Minibinder design against a glutathione peroxidase

The target is a glutathione peroxidase from Halobacteriovoraceae.

Target sequence: MKLLTLIIAFFTITSTLAKSSELHAFKLKAPRKSEINLEKYKDGPLLIINIATRCGYTGQLDDIEKLYKKYSSKGLVIIGIPSNDFGGQTPESNQEVVEMCRVKYGASFPISTKVKVLGKEKHPLIEYMISESKQGDIKWNFEKFLFDKSGKFIKRFDSKTLPLNSELEEEIKKNL

Starting binder sequence: MEVTEEQAARVLLRVNGIGPGNASPEQVEAMRRFLRENPGFARKSRRRIRAYLEELEADDAADQ

Computed backbone of the complex, before any changes:
Amino acid sequence: MKLLTLIIAFFTITSTLAKSSELHAFKLKAPRKSEINLEKYKDGPLLIINIATRCGYTGQLDDIEKLYKKYSSKGLVIIGIPSNDFGGQTPESNQEVVEMCRVKYGASFPISTKVKVLGKEKHPLIEYMISESKQGDIKWNFEKFLFDKSGKFIKRFDSKTLPLNSELEEEIKKNL
Amino acid sequence: MEVTEEQAARVLLRVNGIGPGNASPEQVEAMRRFLRENPGFARKSRRRIRAYLEELEADDAADQ
Repeated sequence: MKLLTLIIAFFTITSTLAKSSELHAFKLKAPRKSEINLEKYKDGPLLIINIATRCGYTGQLDDIEKLYKKYSSKGLVIIGIPSNDFGGQTPESNQEVVEMCRVKYGASFPISTKVKVLGKEKHPLIEYMISESKQGDIKWNFEKFLFDKSGKFIKRFDSKTLPLNSELEEEIKKNL
Repeated sequence: MEVTEEQAARVLLRVNGIGPGNASPEQVEAMRRFLRENPGFARKSRRRIRAYLEELEADDAADQ
């Protein structure tokens, strides 16, 4: 009786902890052995974007940075996740991707190493975001996934959705 | 940290598709001239490059 009760209580506690922190339990590698730990991002909405360096939409990085600067003091965090899966449009090394984003596009938000966003080897965070959105695989570069500060999925936006003066910005404002 | 005109020119060539280490002296000088002729762009570029280099230094220090 007592041993079975202890096992049930332990299982319940473990299960509760896992559910309450699913998004925030993820980690991403960044270049130069650093790490992006999503556990840090509980103070506002989290916007996660699969990016590329040689896509027709890559110019959005300038406006994504403006969005970040506009709302970061109110808790917005943006994470860029590069991938080469759509037409080989991110051929650079991981460090070169960050350099291009920082220098050419002025993007100051965290940027991970490249990950797979398609197929059986897609990164676990990508698989989680797709599953939460219930809208199937990512279809192109610059799709946007918005989560609230508790890690709850809010909305997914396609590649054409502009960062500013858009439904994306409106949804961010509702969740500050 | 000071970002020289030449450093800025070489980084800008690299992020615009002139492969690392392969910029000719003529390409470097042309970019340096462009920076001198475009001081607003030069200030913005140097600011971004400085911030990036500082990020690299911070990463190296944390890796100690």

All structures here were computed, and every verdict on binding is a prediction drawn from those models rather than a measurement.

1. The binder mutations I18->P/A62->L were predicted to impair binding. Neither loop position had made a steady contact before. P18 formed a backbone hydrogen bond to target R54, while L62 found no partner. The contacts did not explain the decline, and the starting sequence remained the working design.

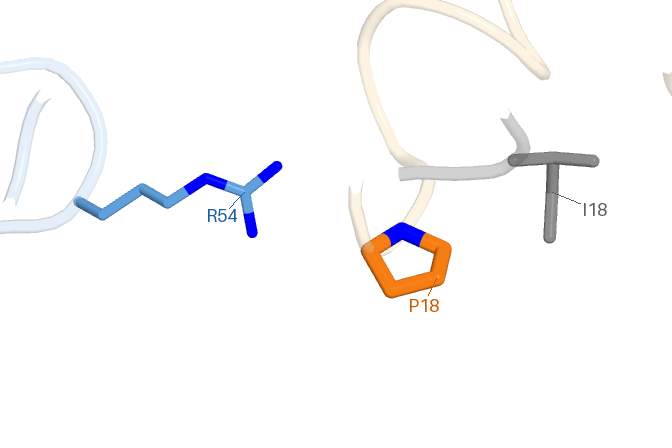
I18->P near target R54, with the old binder laid onto the new pose; the old side chain is gray, the new one orange and the target blue. Only one of the repeated predictions is pictured each time, with dashes for its possible hydrogen bonds; some don't hold up in repeat predictions, and the text doesn't count them.

2. G19->R/A62->L was expected to be a much weaker binder, and could not be placed reliably on the target. Neither original residue had a steady contact to lose. Glycine allows backbone angles that arginine disfavors, so the binder's loop may have been strained.

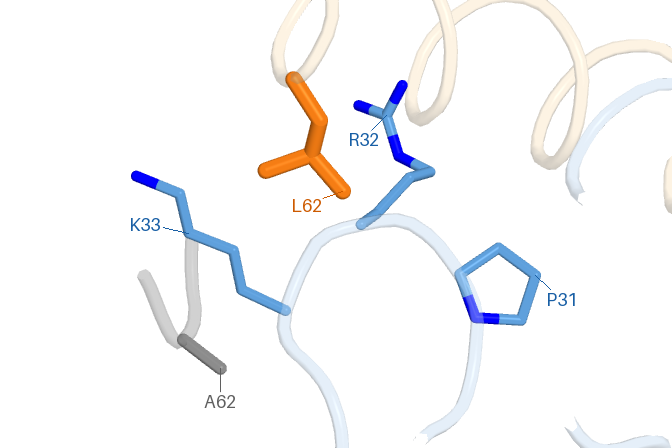
A62->L near target P31, R32 and K33, with the mutant laid onto the earlier pose.

3. R14->Y/I49->M/Y52->K was predicted to impair binding severely, leaving no dependable model of the complex. Binder R14 had formed a salt bridge with target E99, and I49 had rested against target V103. Binder Y52 had hydrogen-bonded to target Q95 and covered V98, E99 and R102. Losing a charge pair and a broad aromatic surface together probably undermined the center of the interface.

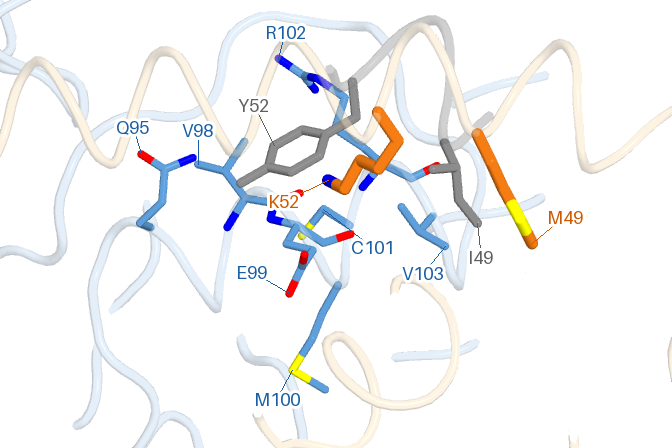
Y52->K and I49->M beside target Q95 and V98 through V103, with the mutant laid onto the earlier pose.

4. V11->I/S24->T/A62->L was predicted to improve binding and became the working design. In the binder's first helix, the larger I11 kept valine's contact with target V103 and also reached E99. L62 now lay against target K33 and S34, while T24 stayed off the interface. Binder Y52 also gained contact with V103, and binder D59 engaged K33. Fuller packing at both patches plausibly helped, though no single mutation could be credited.

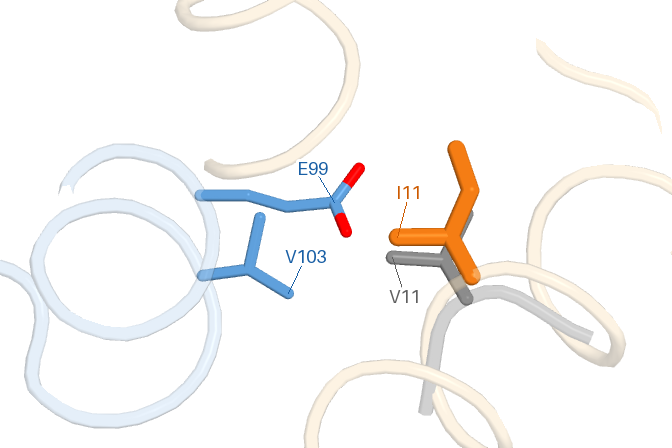
V11->I beside target E99 and V103.

5. G19->R/P20->V/Q27->E was expected to be a weaker binder than the working design. None of these positions held a steady target contact before or after. Elsewhere, binder R14 stopped packing against target E99, and binder D59 lost its hold on target K33. Replacing a neighboring glycine and proline may have reshaped the loop and disturbed the fit indirectly.

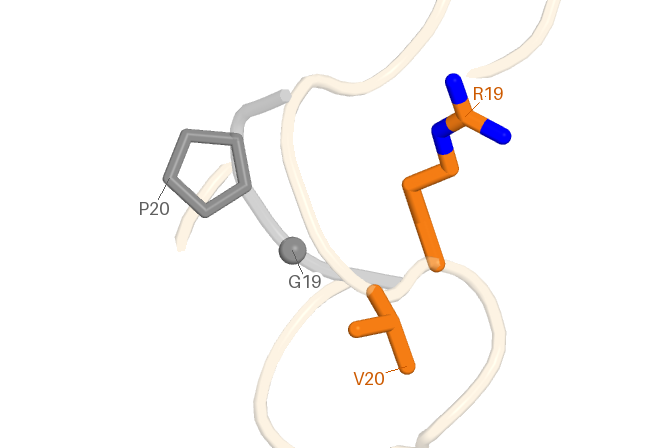
P20->V and G19->R, with the old binder laid onto the new pose and no target residue close enough to draw.

6. For R14->H/I49->Y/E55->D, the prediction was a much weaker binder with no trustworthy pose. Binder R14 and E55 had formed salt bridges with target E99 and R102, respectively. Histidine is shorter than arginine and mostly neutral, and aspartate reaches less far than glutamate, so both bridges may have been lost. Tyrosine may also have been too bulky where binder I49 had met target V103.

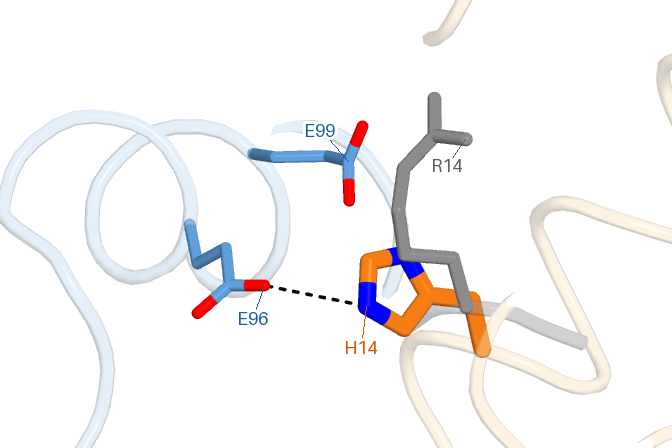
R14->H near target E96 and E99.

7. R48->K/L56->V/Q64->R was predicted to impair binding greatly. Binder R48, in the third helix, had hydrogen-bonded to the backbone of target V103 and K104 and touched V103 and G106. K48 kept only the V103 packing, which suggested that charge alone could not replace arginine's forked hydrogen-bonding group. V56 still met target R32, but R64 lost glutamine's contact with target K33. Hydrogen bonds from binder Y52 and D59 disappeared too.

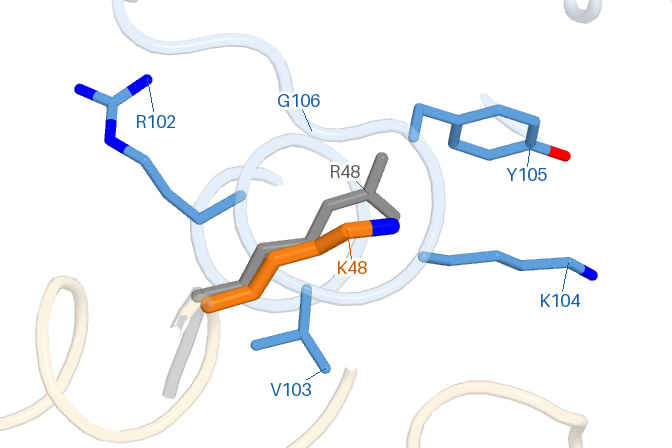
R48->K beside target R102 through G106.

8. Y52->E/D59->S/L62->Q was expected to be a far weaker binder, and its placement was unreliable. Glutamate removed the binder's ring from the target helix and risked repulsion from target E99. Binder D59 had contacted target R32, K33 and S34, with hydrogen bonds to the latter two, and L62 had packed alongside. Both patches were probably weakened at once.

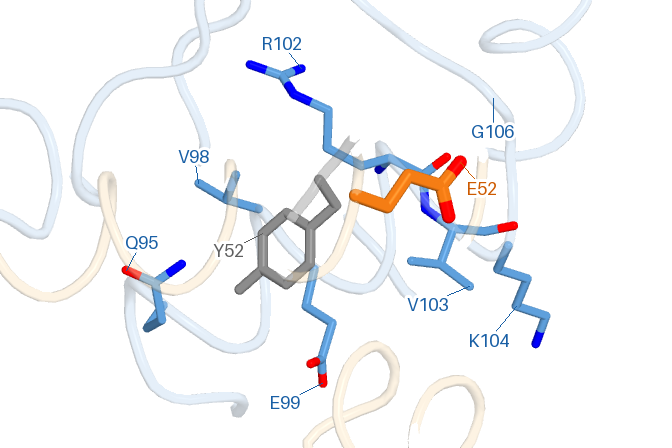
Y52->E near target Q95, V98, E99, R102, V103, K104 and G106, with the mutant laid onto the earlier pose.

9. V15->K/R48->I/E55->W was predicted to impair binding sharply, with no credible pose remaining. Binder V15 had nestled among target E99, M100, V103 and K104, a setting likely to suit a compact hydrophobic group better than a long cation. Isoleucine could not supply the hydrogen bonds of binder R48, nor tryptophan the salt bridge from binder E55 to target R102.

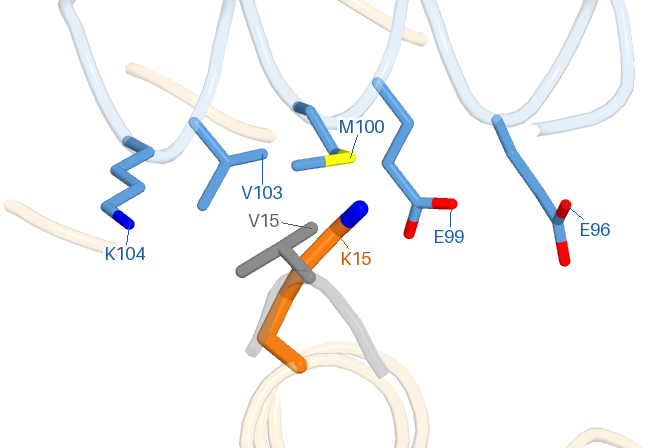
V15->K near target E96, E99, M100, V103 and K104.

10. L13->A/I18->P was predicted to improve binding greatly and became the working design. Position 13, in the first helix, made no steady contact as either residue. P18, unlike I18, formed a backbone hydrogen bond to target R54, as did its neighbor G17. Binder P20 gained packing on target P91 and binder N16 on target K104, although binder R14 lost its packing on target E99. Proline may have set the loop in a useful shape. However, I18->P had also appeared in the less favorable mutant 1, so any benefit seemed to depend on L13->A or the mutations at 11 and 24.

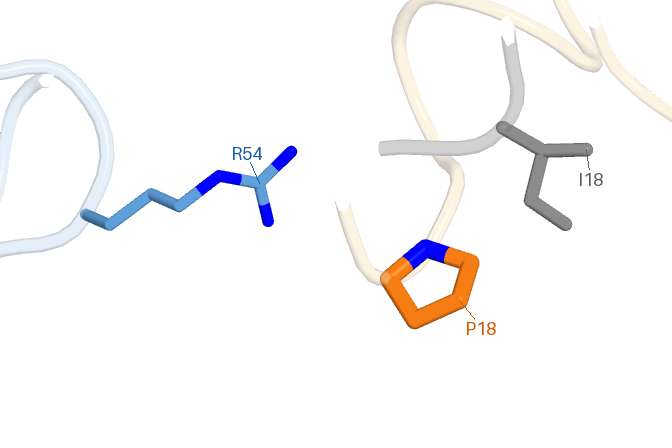
I18->P near target R54, with the old binder laid onto the new pose.

11. E55->D/D60->F/L62->M was expected to be a much weaker binder than this new working design. Binder E55 and D60 had formed salt bridges with target R102 and R32, and L62 had leaned on target K33 and S34. None of the replacements made a steady contact. The binder shifted, and its G17 and P20 also lost their partners. Shortening one acid and removing the other probably loosened its hold on the two arginines.

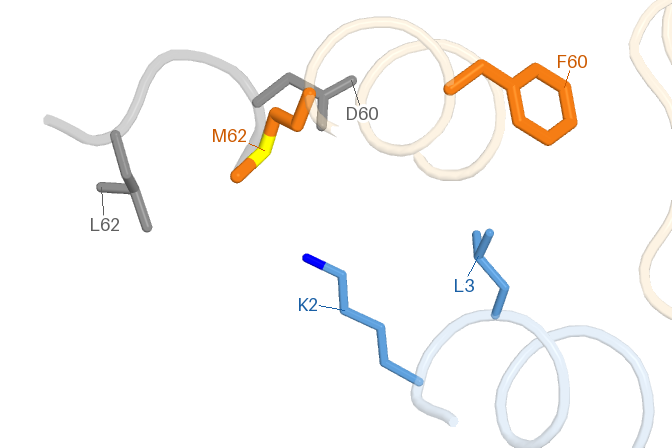
D60->F and L62->M with target K2 and L3, the old binder laid onto the new pose.

12. With R14->G/L56->Q, binding was predicted to be heavily impaired, and no convincing pose emerged. Glycine removed the side chain that had paired with target E99 and may have destabilized the binder's first helix. Glutamine put a polar group where leucine had packed against target R32. All three mutants that replaced binder R14 lacked a reliable pose, though each carried other mutations.

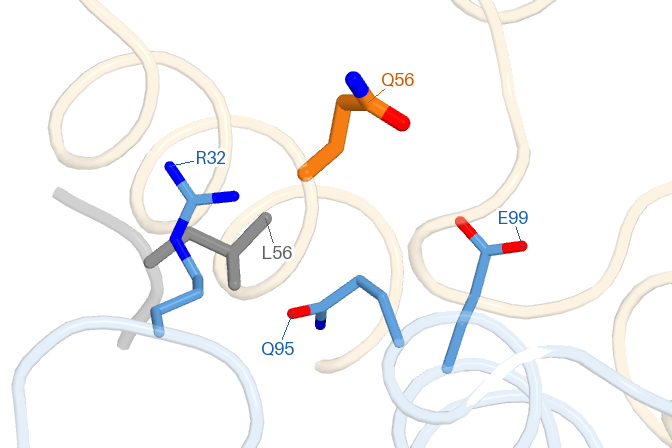
L56->Q near target R32, Q95 and E99, with the mutant laid onto the earlier pose.

13. I11->V/P20->S/E57->A was predicted to impair binding. V11 touched target E99 and V103 just as I11 had, and position 57 stayed off the interface. S20 kept proline's contact with target E92 but lost P91. Binder V15 slipped off target V103 and binder Y52 lost its bond to target Q95. A looser fit apparently outweighed a new salt bridge from binder D59 to target R32.

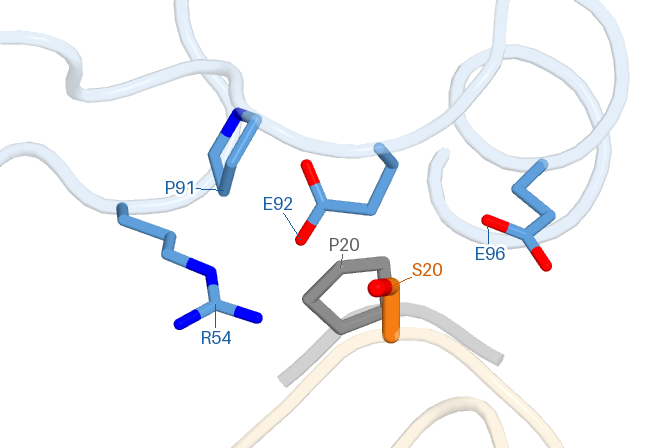
P20->S near target R54, P91, E92 and E96.

14. R48->I/L56->S was expected to be a weaker binder. I48 only grazed target R102 and V103 and lacked arginine's backbone hydrogen bonds, a plausible cause. S56 still touched target R32, and binder D60 gained packing there, but binder N16 and D59 let go of target K104 and K33, respectively. The decline was smaller than in mutant 7, but differing backgrounds and accompanying mutations prevented ranking isoleucine against lysine.

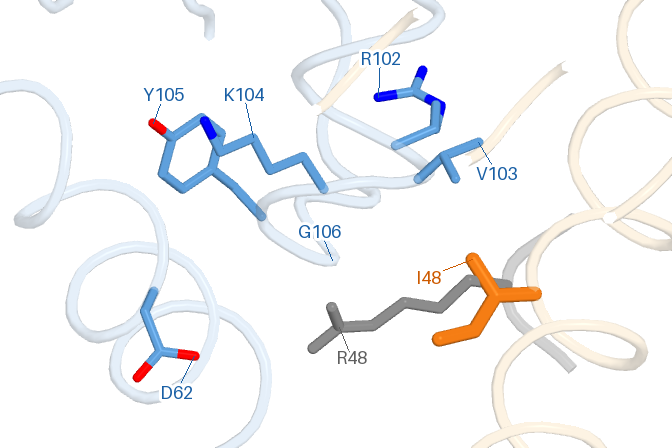
R48->I near target D62 and R102 through G106.

15. A far weaker binder was expected from P20->Q/R48->D/D60->K, which had no reliable pose. Glutamine replaced the ring that had packed on target P91 and E92. The two charge reversals were probably costly: aspartate could not donate the hydrogen bonds of binder R48, and lysine would repel target R32, formerly the partner of binder D60.

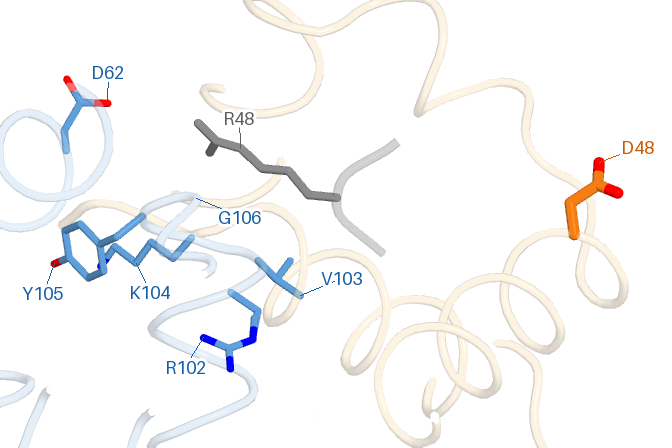
R48->D near target D62 and R102 through G106, with the mutant laid onto the earlier pose.

16. E55->Q/D59->N/Q64->L was predicted to impair binding substantially. Binder E55 had paired with target R102, D59 had gripped target R32 through S34, and Q64 had bonded to the backbone of target K33. The binder moved: Q55 and N59 bonded to target S108, N59 also to Y68, and L64 landed on target E99, R102 and V103. Neutralizing two acids may have released the original arrangement, and the new contacts did not compensate.

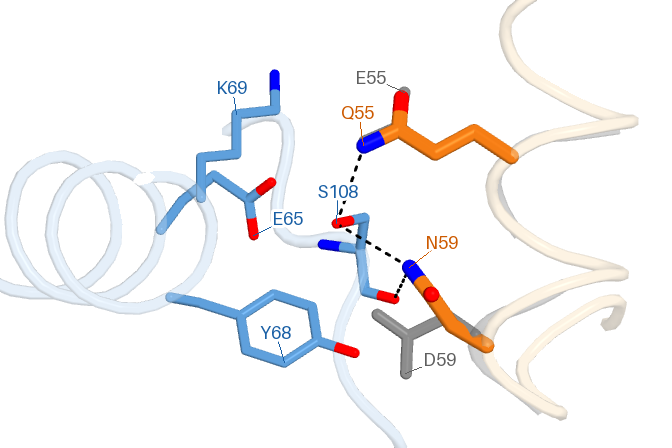
D59->N and E55->Q near target E65, Y68, K69 and S108, with the old binder laid onto the new pose.

The best design was mutant 10, carrying V11->I/L13->A/I18->P/S24->T/A62->L relative to the start. It was expected to be a much stronger binder than the starting design, and its interface was modeled with confidence.

Final binder sequence: MEVTEEQAARILARVNGPGPGNATPEQVEAMRRFLRENPGFARKSRRRIRAYLEELEADDALDQ

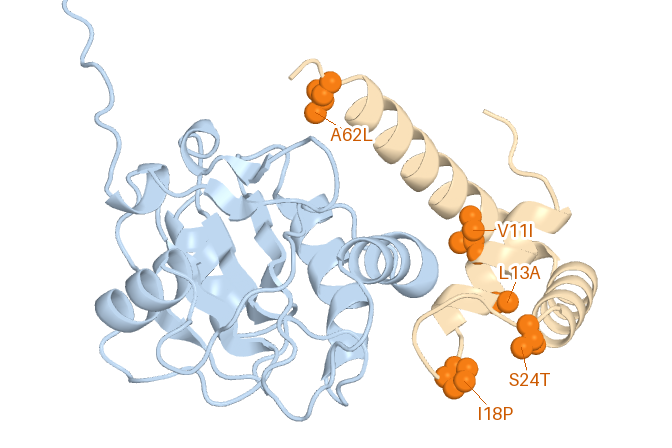
The final complex, with the target pale blue, the binder pale orange and side chains that differ from the start as orange spheres.

Since mutations always came in groups, the preferences of single positions remained inferences. On the target helix around E99 and V103, the predictions favored aliphatic side chains at binder positions 11, 15 and 49, with tyrosine at 52 to cover the surface and bond to target Q95. Around this core they favored binder R14 opposite target E99, binder E55 opposite target R102, and binder R48 reaching the backbone of target V103 and K104.

At the target's R32 to S34 loop, the predictions favored acids at binder positions 59 and 60, leucines at 56 and 62, and glutamine at 64. In the binder loop spanning 17 to 21, they favored the glycines and P20, with P18 in the company of A13, offering backbone hydrogen bonds to target R54 and E96 and packing against P91 and E92. They disfavored mutants that shortened, neutralized or reversed the charged anchors, put charge at binder positions 15 or 52, or replaced binder G19 or P20.